# Fitting a nanobody to endonuclease III

A single glycine, flanked by two tyrosines, sits where a helix gives way to a loop in endonuclease III, a DNA repair enzyme from Thermofilum adornatum. With no side chain to cover it, its backbone lies open to a visiting protein, here a 122-residue nanobody.

The target sequence, which may be one domain of the enzyme: MQKIAEAIKPAGLYAQKSQAIKSLALFLMENYGCQIELLLKQGPEKVKEELGKIRGIGSKTIDVLLANYGYPVLPIDTHVKRTSIRIGLAPPGSYEKMQAHLHKVFSPEKRLEAHLYLIKLGRTFCLPRNPKCNVCPVSALCCYYKNKPQK

The starting nanobody: QVQLQESGGGLVQPGGSLTLSCAASGYTSRIRKMGWFRQAPGKENEGVAAIAVVAGYPTYADSVKGRFTISRDNAKDTVYLRMNSLKPEDTAIYYCASGFTVIGYLSNYDYWGQGTQVTVSS

Folding the sequences together gives this model.
Amino acid sequence: MQKIAEAIKPAGLYAQKSQAIKSLALFLMENYGCQIELLLKQGPEKVKEELGKIRGIGSKTIDVLLANYGYPVLPIDTHVKRTSIRIGLAPPGSYEKMQAHLHKVFSPEKRLEAHLYLIKLGRTFCLPRNPKCNVCPVSALCCYYKNKPQK
Amino acid sequence: QVQLQESGGGLVQPGGSLTLSCAASGYTSRIRKMGWFRQAPGKENEGVAAIAVVAGYPTYADSVKGRFTISRDNAKDTVYLRMNSLKPEDTAIYYCASGFTVIGYLSNYDYWGQGTQVTVSS
């Protein structure tokens, strides 16, 4: 458990639901000798194919793993989704369609940083309810803020 | 602790080629990226190329795209910078670096080599 939690810590799974962690641990023990890097080296399509079958492990979790090991993907969680739609970086859509739009906006080498920034933005300023647009660092570029009625 | 040793620098005419190598030793299991940086006389240190250790994904500065290729040996811990079509403005001390995170591909490096001189002159 702890060795696998440390390996997936960049993906943010170490304090999450234990059933998904257990399923991932069993998968890695049975197929990769508890060495997730052996799977990761096979490329993003193989990683998605194998981990995508594990209950509780979705596209965002897989992409966070890929991004933290150097693959140029931008993972989309609820904060990234909300902030990118509001700012106007991507229209609402499926995970894959939204990711394709964000990949056009952010060059490959910046995608992990963009992901982390958009999460921090969504947690600090661009809240689900009552967003703090007047102090938001990107309000000047934000479609949502520009379209707000005057007070 | 990681130690990095560069080799392969030298004098070359414009249009020529060189290959730099960098061997890493010490606590290499935590290395997530390796990269090449350069510092020309009177200029700031700039990132040239980087490669993710696990993914093998390379990143290049715009000034060297299409001319330079970064690669890593299948035996891990050694990276190469193949430099083709060298120009006088490529003259610099080239440094190898390693980092424990892939964030900021051409920045956020933890360990640095001593550097190797590359001079492109007619």
């Amino acid at each position: 458990m702890q060795k696998i939690a440390e390996a997936i810590k960049p993906a943010g799974l170490y304090a999450q639901k234990s059933q998904a962690i257990k399923s991932l641990a069993l998968f890695l023990m049975e197929n990769y000798g508890c060495q997730i890097e052996l799977l990761l080296k096979q490329g993003p399509e193989k990683v998605k194919e194998e981990l995508g079958k594990i209950r509780g492990i979705g596209s965002k979790t897989i992409d966070v793993l890929l991004a933290n090991y150097g693959y140029p993907v931008l993972p989309i969680d609820t904060h990234v989704k909300r902030t990118s739609i509001r700012i106007g970086l991507a229209p609402p859509g499926s995970y894959e369609k939204m990711q394709a739009h964000l990949h056009k906006v952010f060059s490959p080498e910046k995608r992990l940083e963009a992901h982390l920034y958009l999460i921090k933005l969504g947690r600090t300023f661009c809240l689900p309810r009552n967003p703090k647009c007047n102090v938001c660092p990107v309000s000047a570029l934000c479609c949502y803020y520009k379209n707000k009625p005057q007070k | 602790q990681v130690q990095l040793q560069e080799s392969g620098g030298g004098l070359v005419q414009p249009g020529g080629s060189l290959t730099l190598s960098c061997a890493a030793s010490g606590y290499t299991s935590r290395i997530r990226k390796m990269g090449w940086f350069r510092q020309a006389p009177g200029k700031e240190n700039e990132g040239v190329a980087a490669i993710a250790v696990v993914a093998g994904y390379p990143t290049y500065a715009d000034s060297v795209k299409g001319r330079f290729t970064i690669s890593r040996d299948n035996a891990k811990d050694t990276v190469y910078l193949r430099m083709n079509s060298l120009k006088p403005e490529d003259t610099a001390i080239y440094y190898c670096a390693s980092g424990f995170t892939v964030i900021g591909y051409l920045s956020n490096y933890d360990y640095w080599g001593q550097g190797t001189q590359v001079t492109v002159s007619s």

Nothing here has been assayed, and every structure and change in binding is a computed prediction. Residues are numbered sequentially along each chain, without an antibody numbering scheme.

That glycine is the target's Gly70, between Tyr69 and Tyr71, and the binder surrounds this stretch with its three binding loops, CDR1, CDR2 and CDR3. Each variant is built on the best design so far, called the reference, and compared with it. Every substitution is in the binder.

## Variant 1

Changing arginine 32 to asparagine, valine 54 to phenylalanine, glycine 104 to aspartate and tyrosine 105 to glutamate produces much looser predicted binding than the reference. No reliable bound structure emerges.

In the reference, binder Arg32 and Val54 lean on the target's Tyr69, and binder Tyr105 hydrogen-bonds to the backbone of target Gly70. Binder Gly104 grazes target Glu113, so an aspartate there may meet repulsion, though any of the four substitutions could be responsible.

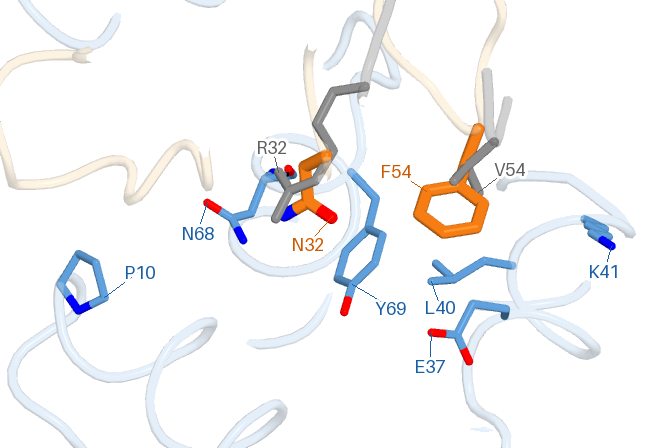
Valine 54 to phenylalanine and arginine 32 to asparagine near target Leu40 and Tyr69, with old side chains gray, new ones orange and target residues blue. Here and below, any dashes link polar atoms that lie close in one sampled model; the text goes by what most predictions agree on, which may be fewer bonds.

## Variant 2

In this model, arginine 32 to tyrosine, alanine 55 to tryptophan, isoleucine 103 to tryptophan and tyrosine 105 to asparagine appear to leave the binder far worse at binding. Its placement becomes uncertain.

Binder Ala55, in CDR2, normally sits against target Gly70 and Tyr71, while Ile103, in CDR3, rests on target Leu112, Glu113 and Leu116. Tryptophan, the largest side chain, may crowd either spot.

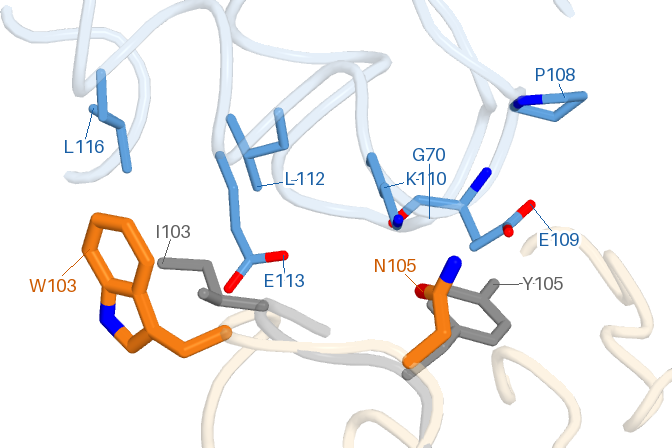
Isoleucine 103 to tryptophan and tyrosine 105 to asparagine, overlaid on the reference pose beside target Gly70, Leu112 and Leu116.

## Variant 3

With valine 54 to tryptophan and valine 102 to phenylalanine, predicted binding goes down sharply, and no convincing complex forms.

The binder's Val54 touches target Leu40 and Tyr69, and its Val102 touches target Asn68 and Gly70. Aromatic rings keep the greasy character but add considerable bulk, which suggests a problem of shape at one or both positions.

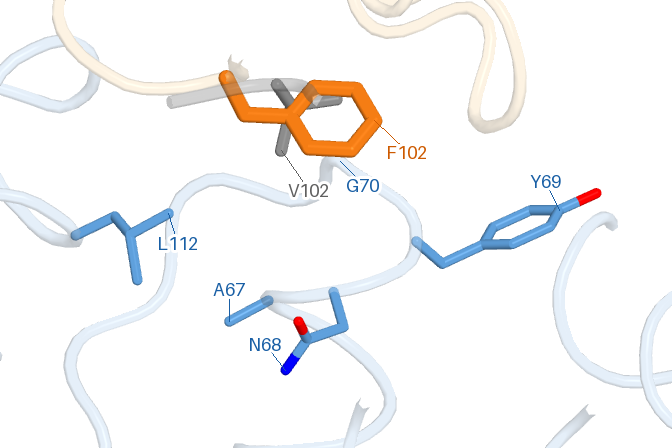
Valine 102 to phenylalanine beside target Asn68, Tyr69 and Gly70.

## Variant 4

Think of arginine 32 to isoleucine, alanine 55 to tryptophan, tyrosine 57 to glutamate and isoleucine 103 to tyrosine as a major downgrade to predicted binding. The model cannot settle on a bound arrangement.

Binder Tyr57 lies against the target's Pro72 and Pro108. Proline rings make good partners for nonpolar side chains and offer little to a charged glutamate. That is one plausible cost, alongside the added bulk at binder positions 55 and 103.

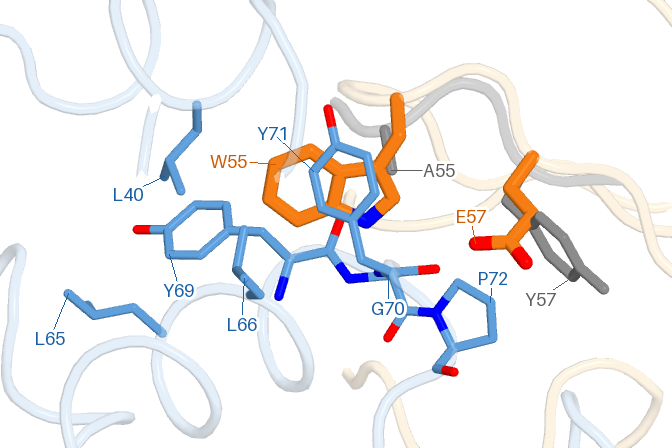
Alanine 55 to tryptophan and tyrosine 57 to glutamate, overlaid on the reference pose near target Gly70, Tyr71 and Pro72.

## Variant 5

The predicted affinity of the variant with alanine 52 to lysine and valine 54 to methionine comes out far behind the reference, with no dependable docking position.

Binder Ala52 packs directly against target Gly70, where a long, charged lysine may struggle to fit. Methionine, meanwhile, replaces the compact branch of binder Val54 with a flexible chain. The two effects cannot be separated.

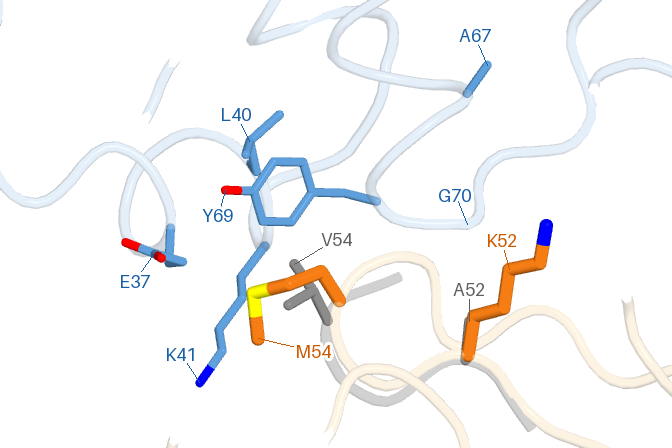
Valine 54 to methionine and alanine 52 to lysine, overlaid on the reference pose near target Leu40, Tyr69 and Gly70.

## Variant 6

Swapping valine 54 to threonine and isoleucine 103 to methionine produces much looser modelled binding. Mild as both substitutions look, the binder has no clear placement.

Threonine has nearly the shape of valine, but would bring a hydroxyl to the greasy contact with target Leu40 and Tyr69. Methionine gives up the branching that isoleucine presents to target Leu112 and Leu116. Either might matter.

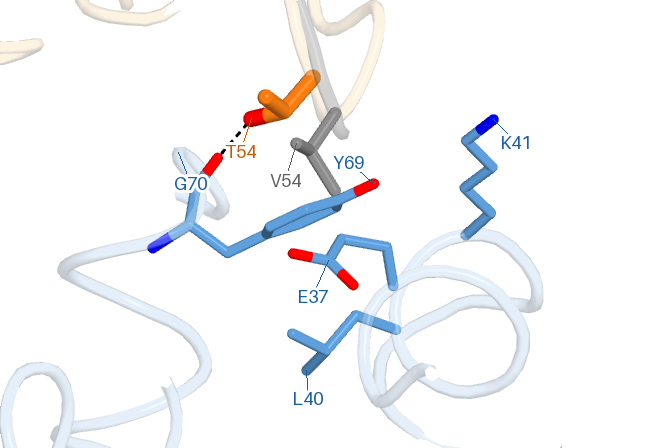
Valine 54 to threonine beside target Leu40, Lys41 and Tyr69.

## Variant 7

In the model, serine 29 to arginine and isoleucine 103 to arginine appear to leave the binder better at binding.

Ser29, in CDR1, has no steady partner, whereas Arg29 forms a salt bridge, a pairing of opposite charges, with target Glu37. Binder Arg103 keeps the contact with target Leu116 but loses those with Leu112 and Glu113. The salt bridge is an appealing explanation, although neither substitution is tested alone. Both carry forward into the new reference.

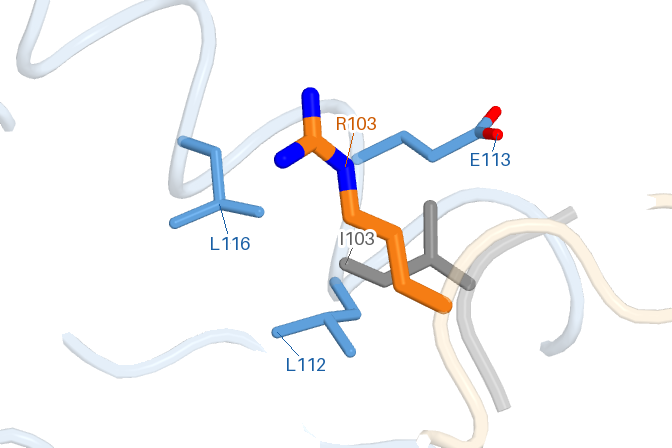
Isoleucine 103 to arginine beside target Leu112, Glu113 and Leu116.

## Variant 8

For tyrosine 57 to aspartate, threonine 59 to valine, valine 102 to leucine and tyrosine 105 to aspartate, computed binding falls steeply. No trustworthy complex remains.

Binder Thr59 only brushes target Glu109, but Val102 nestles against target Asn68, Tyr69 and Gly70. The aspartates remove the binder's ring from target Pro72 and Pro108 and its hydrogen bond from target Gly70. They also add negative charge near an acidic surface, a likely liability.

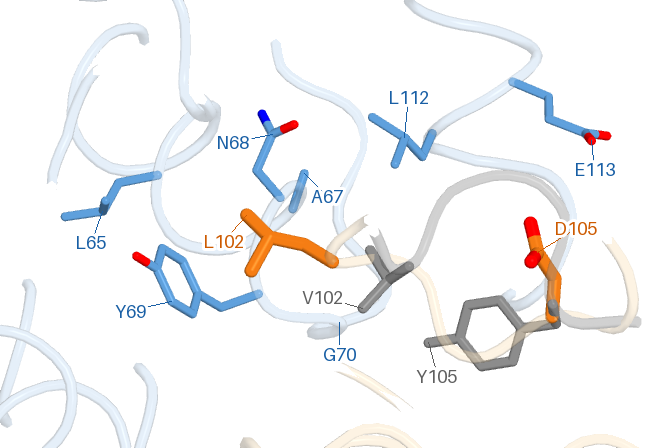
Valine 102 to leucine and tyrosine 105 to aspartate, overlaid on the reference pose near target Asn68, Gly70 and Glu113.

## Variant 9

Arginine 32 to tryptophan and arginine 103 to phenylalanine amount to a large downgrade in predicted binding, leaving the binder's position unresolved.

In the current reference, binder Arg32 forms a salt bridge with target Glu37 and both packs against and hydrogen-bonds to target Tyr69. Binder Arg103 lies on target Leu116. Broad, rigid rings may fit these spots less well than flexible chains do.

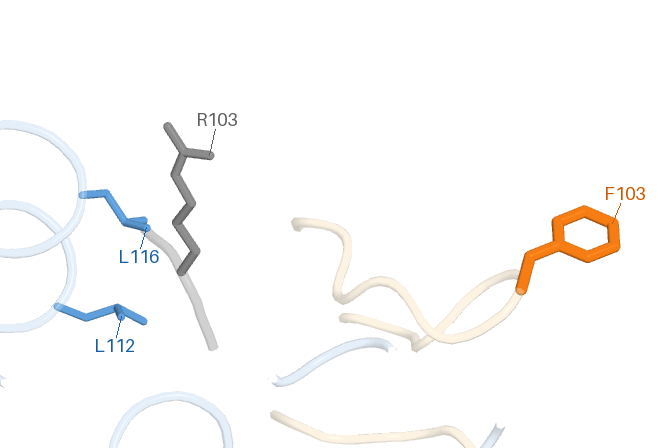
Arginine 103 to phenylalanine, overlaid on the reference pose beside target Leu112 and Leu116.

## Variant 10

With arginine 29 to leucine and alanine 55 to histidine, expected affinity comes out well behind the reference. The model finds no credible fit.

Leucine cannot keep the salt bridge to target Glu37, and histidine puts a ring where only a methyl group meets target Gly70 and Tyr71. Lost charge pairing, crowding or both could account for the result.

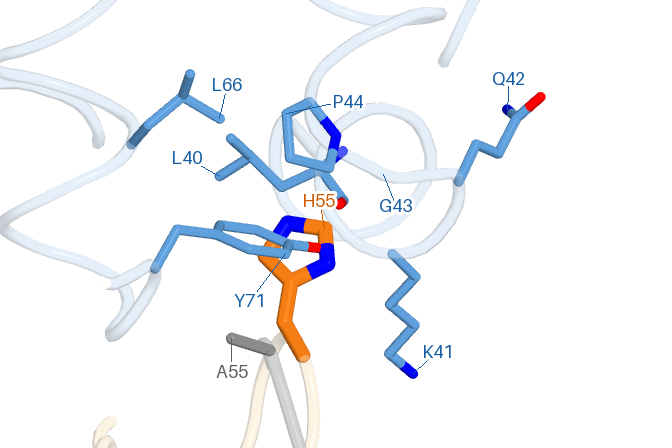
Alanine 55 to histidine, overlaid on the reference pose near target Leu40, Leu66 and Tyr71.

## Variant 11

Combining arginine 32 to tyrosine, alanine 55 to proline, threonine 59 to serine and arginine 103 to serine produces far looser predicted binding, with no well-defined complex.

Tyrosine cannot reproduce the salt bridge from binder Arg32 to target Glu37, and serine at 103 is probably too short to reach target Leu116. Proline also constrains CDR2 where it meets target Gly70. No single cause can be picked out.

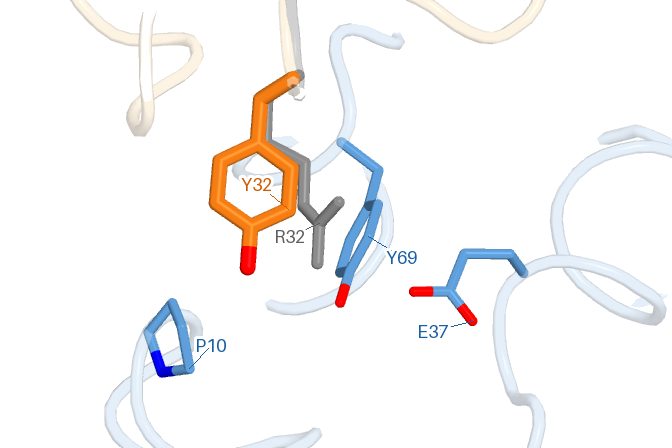
Arginine 32 to tyrosine, overlaid on the reference pose beside target Pro10, Glu37 and Tyr69.

## Variant 12

In this model, valine 102 to glutamine and tyrosine 105 to tryptophan appear to leave the binder worse at binding, though it still docks.

Binder Gln102 keeps the contacts with target Asn68 and Tyr69 but lets go of Gly70. Binder Trp105 packs on target Gly70 and Glu109 without making the tyrosine's backbone hydrogen bond. Elsewhere, binder Arg32 loses its hydrogen bond to target Tyr69, and binder Val54 loses touch with target Lys41. A local change seems to unsettle all three loops.

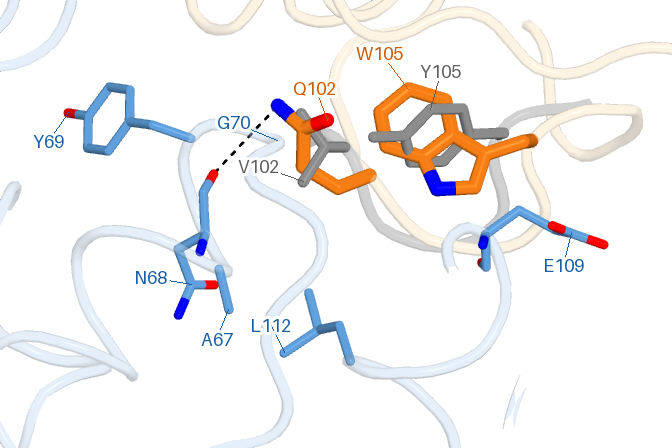
Valine 102 to glutamine and tyrosine 105 to tryptophan near target Asn68, Tyr69, Gly70 and Glu109.

## Variant 13

On changing alanine 55 to proline alone, predicted binding goes down a long way, and the binder cannot be placed with confidence.

Here the cause is isolated. Proline adds a ring, removes the backbone amide hydrogen and restricts the loop's shape, any of which might spoil the close approach to target Gly70 and Tyr71. This substitution could by itself explain the result of variant 11.

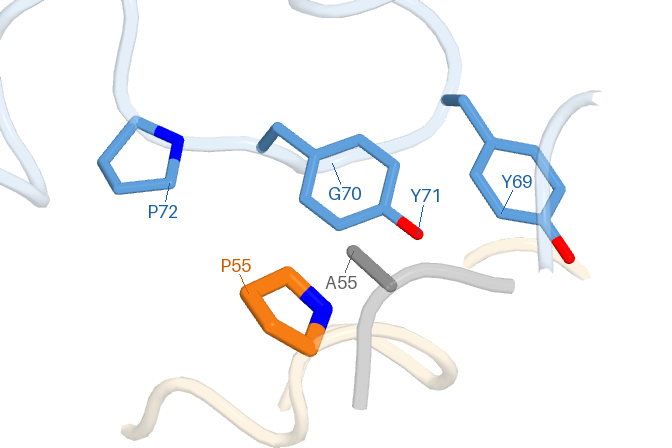
Alanine 55 to proline beside target Gly70, Tyr71 and Pro72.

## Variant 14

Think of arginine 32 to leucine, valine 54 to isoleucine, tyrosine 57 to leucine and serine 107 to arginine as an upgrade to predicted binding.

Binder Leu32 gives up the arginine's salt bridge and hydrogen bond, but stays on target Tyr69 and picks up Pro10. Binder Ile54, one carbon larger than valine, retains target Leu40, Lys41 and Tyr69 and adds Glu37. Binder Leu57 keeps target Pro108 while trading Pro72 for Glu109. In CDR3, where Ser107 has no lasting contact, Arg107 forms a salt bridge with target Glu113. Binder Ala52 eases away from target Gly70.

Snug aliphatic packing and the new charge pair plausibly outweigh the losses. The credit belongs to the group, and all four substitutions join the reference.

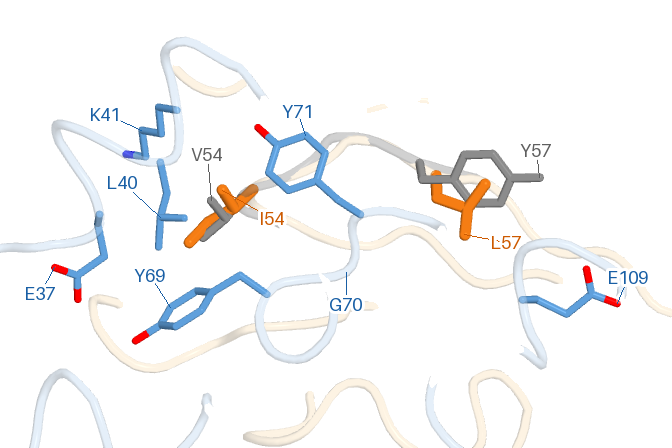
Valine 54 to isoleucine and tyrosine 57 to leucine near target Glu37, Leu40, Tyr69 and Glu109.

## Variant 15

The computed affinity of the proline 58 to threonine variant comes out ahead of the reference.

Neither residue makes steady contact with the target, so the contacts do not explain the gain. Removing proline's constraint may help CDR2 position binder Leu57 and Thr59, but that is conjecture. Thr58 carries forward.

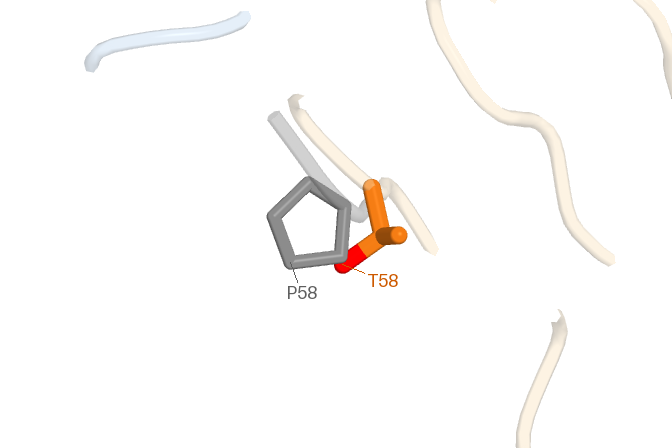
Proline 58 to threonine, with no target residue close enough to be drawn.

## Variant 16

Changing arginine 29 to tyrosine, alanine 52 to leucine, alanine 55 to lysine and tyrosine 105 to asparagine produces much looser predicted binding, without a reliable bound structure.

Tyrosine forfeits the salt bridge to target Glu37, and both small alanines near target Gly70 grow considerably. Binder Tyr105, which in this reference packs on target Glu109, loses its ring. Any of these may contribute.

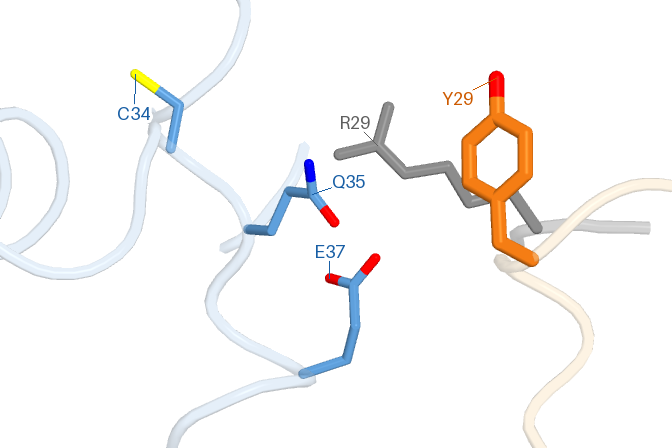
Arginine 29 to tyrosine, overlaid on the reference pose near target Cys34, Gln35 and Glu37.

## What this target wants

The best design is variant 15, which has a confidently modelled interface and is predicted to bind far better than the starting nanobody. It differs from the start at Arg29, Leu32, Ile54, Leu57, Thr58, Arg103 and Arg107.

Its sequence: QVQLQESGGGLVQPGGSLTLSCAASGYTRRILKMGWFRQAPGKENEGVAAIAVIAGLTTYADSVKGRFTISRDNAKDTVYLRMNSLKPEDTAIYYCASGFTVRGYLRNYDYWGQGTQVTVSS

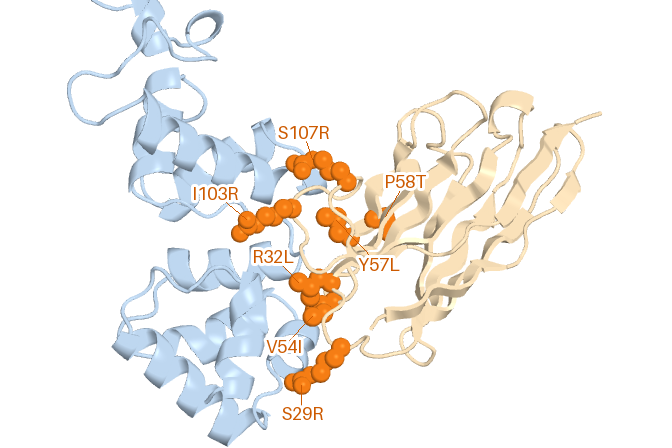
The whole final complex, with the target pale blue, the binder pale orange and side chains that differ from the start as orange spheres.

Around the target's tyrosines and glycine, the predictions favor small to medium aliphatic side chains. Binder Leu32 covers target Pro10 and Tyr69, and Ile54 fits against target Glu37, Leu40, Lys41 and Tyr69. Binder Ala55 and Val102 flank target Gly70. Further along, binder Leu57 meets target Pro108 and joins Thr59 and Tyr105 on target Glu109, with threonine preferred to proline at binder position 58.

At the rim, the predictions favor arginines facing glutamates: binder Arg29 with target Glu37, Arg107 with target Glu113, and the original Arg30 with target Glu6. Binder Arg103 serves differently, packing along target Leu112 and Leu116.

The clearest thing to avoid is proline at binder position 55. Predicted binding also falls in every variant that enlarges Ala52 or Ala55, replaces Val102 or Tyr105, introduces an acidic residue, or puts an aromatic ring at binder position 32, 54 or 103. Apart from that proline, these substitutions all come in groups, so they are cautions rather than rules.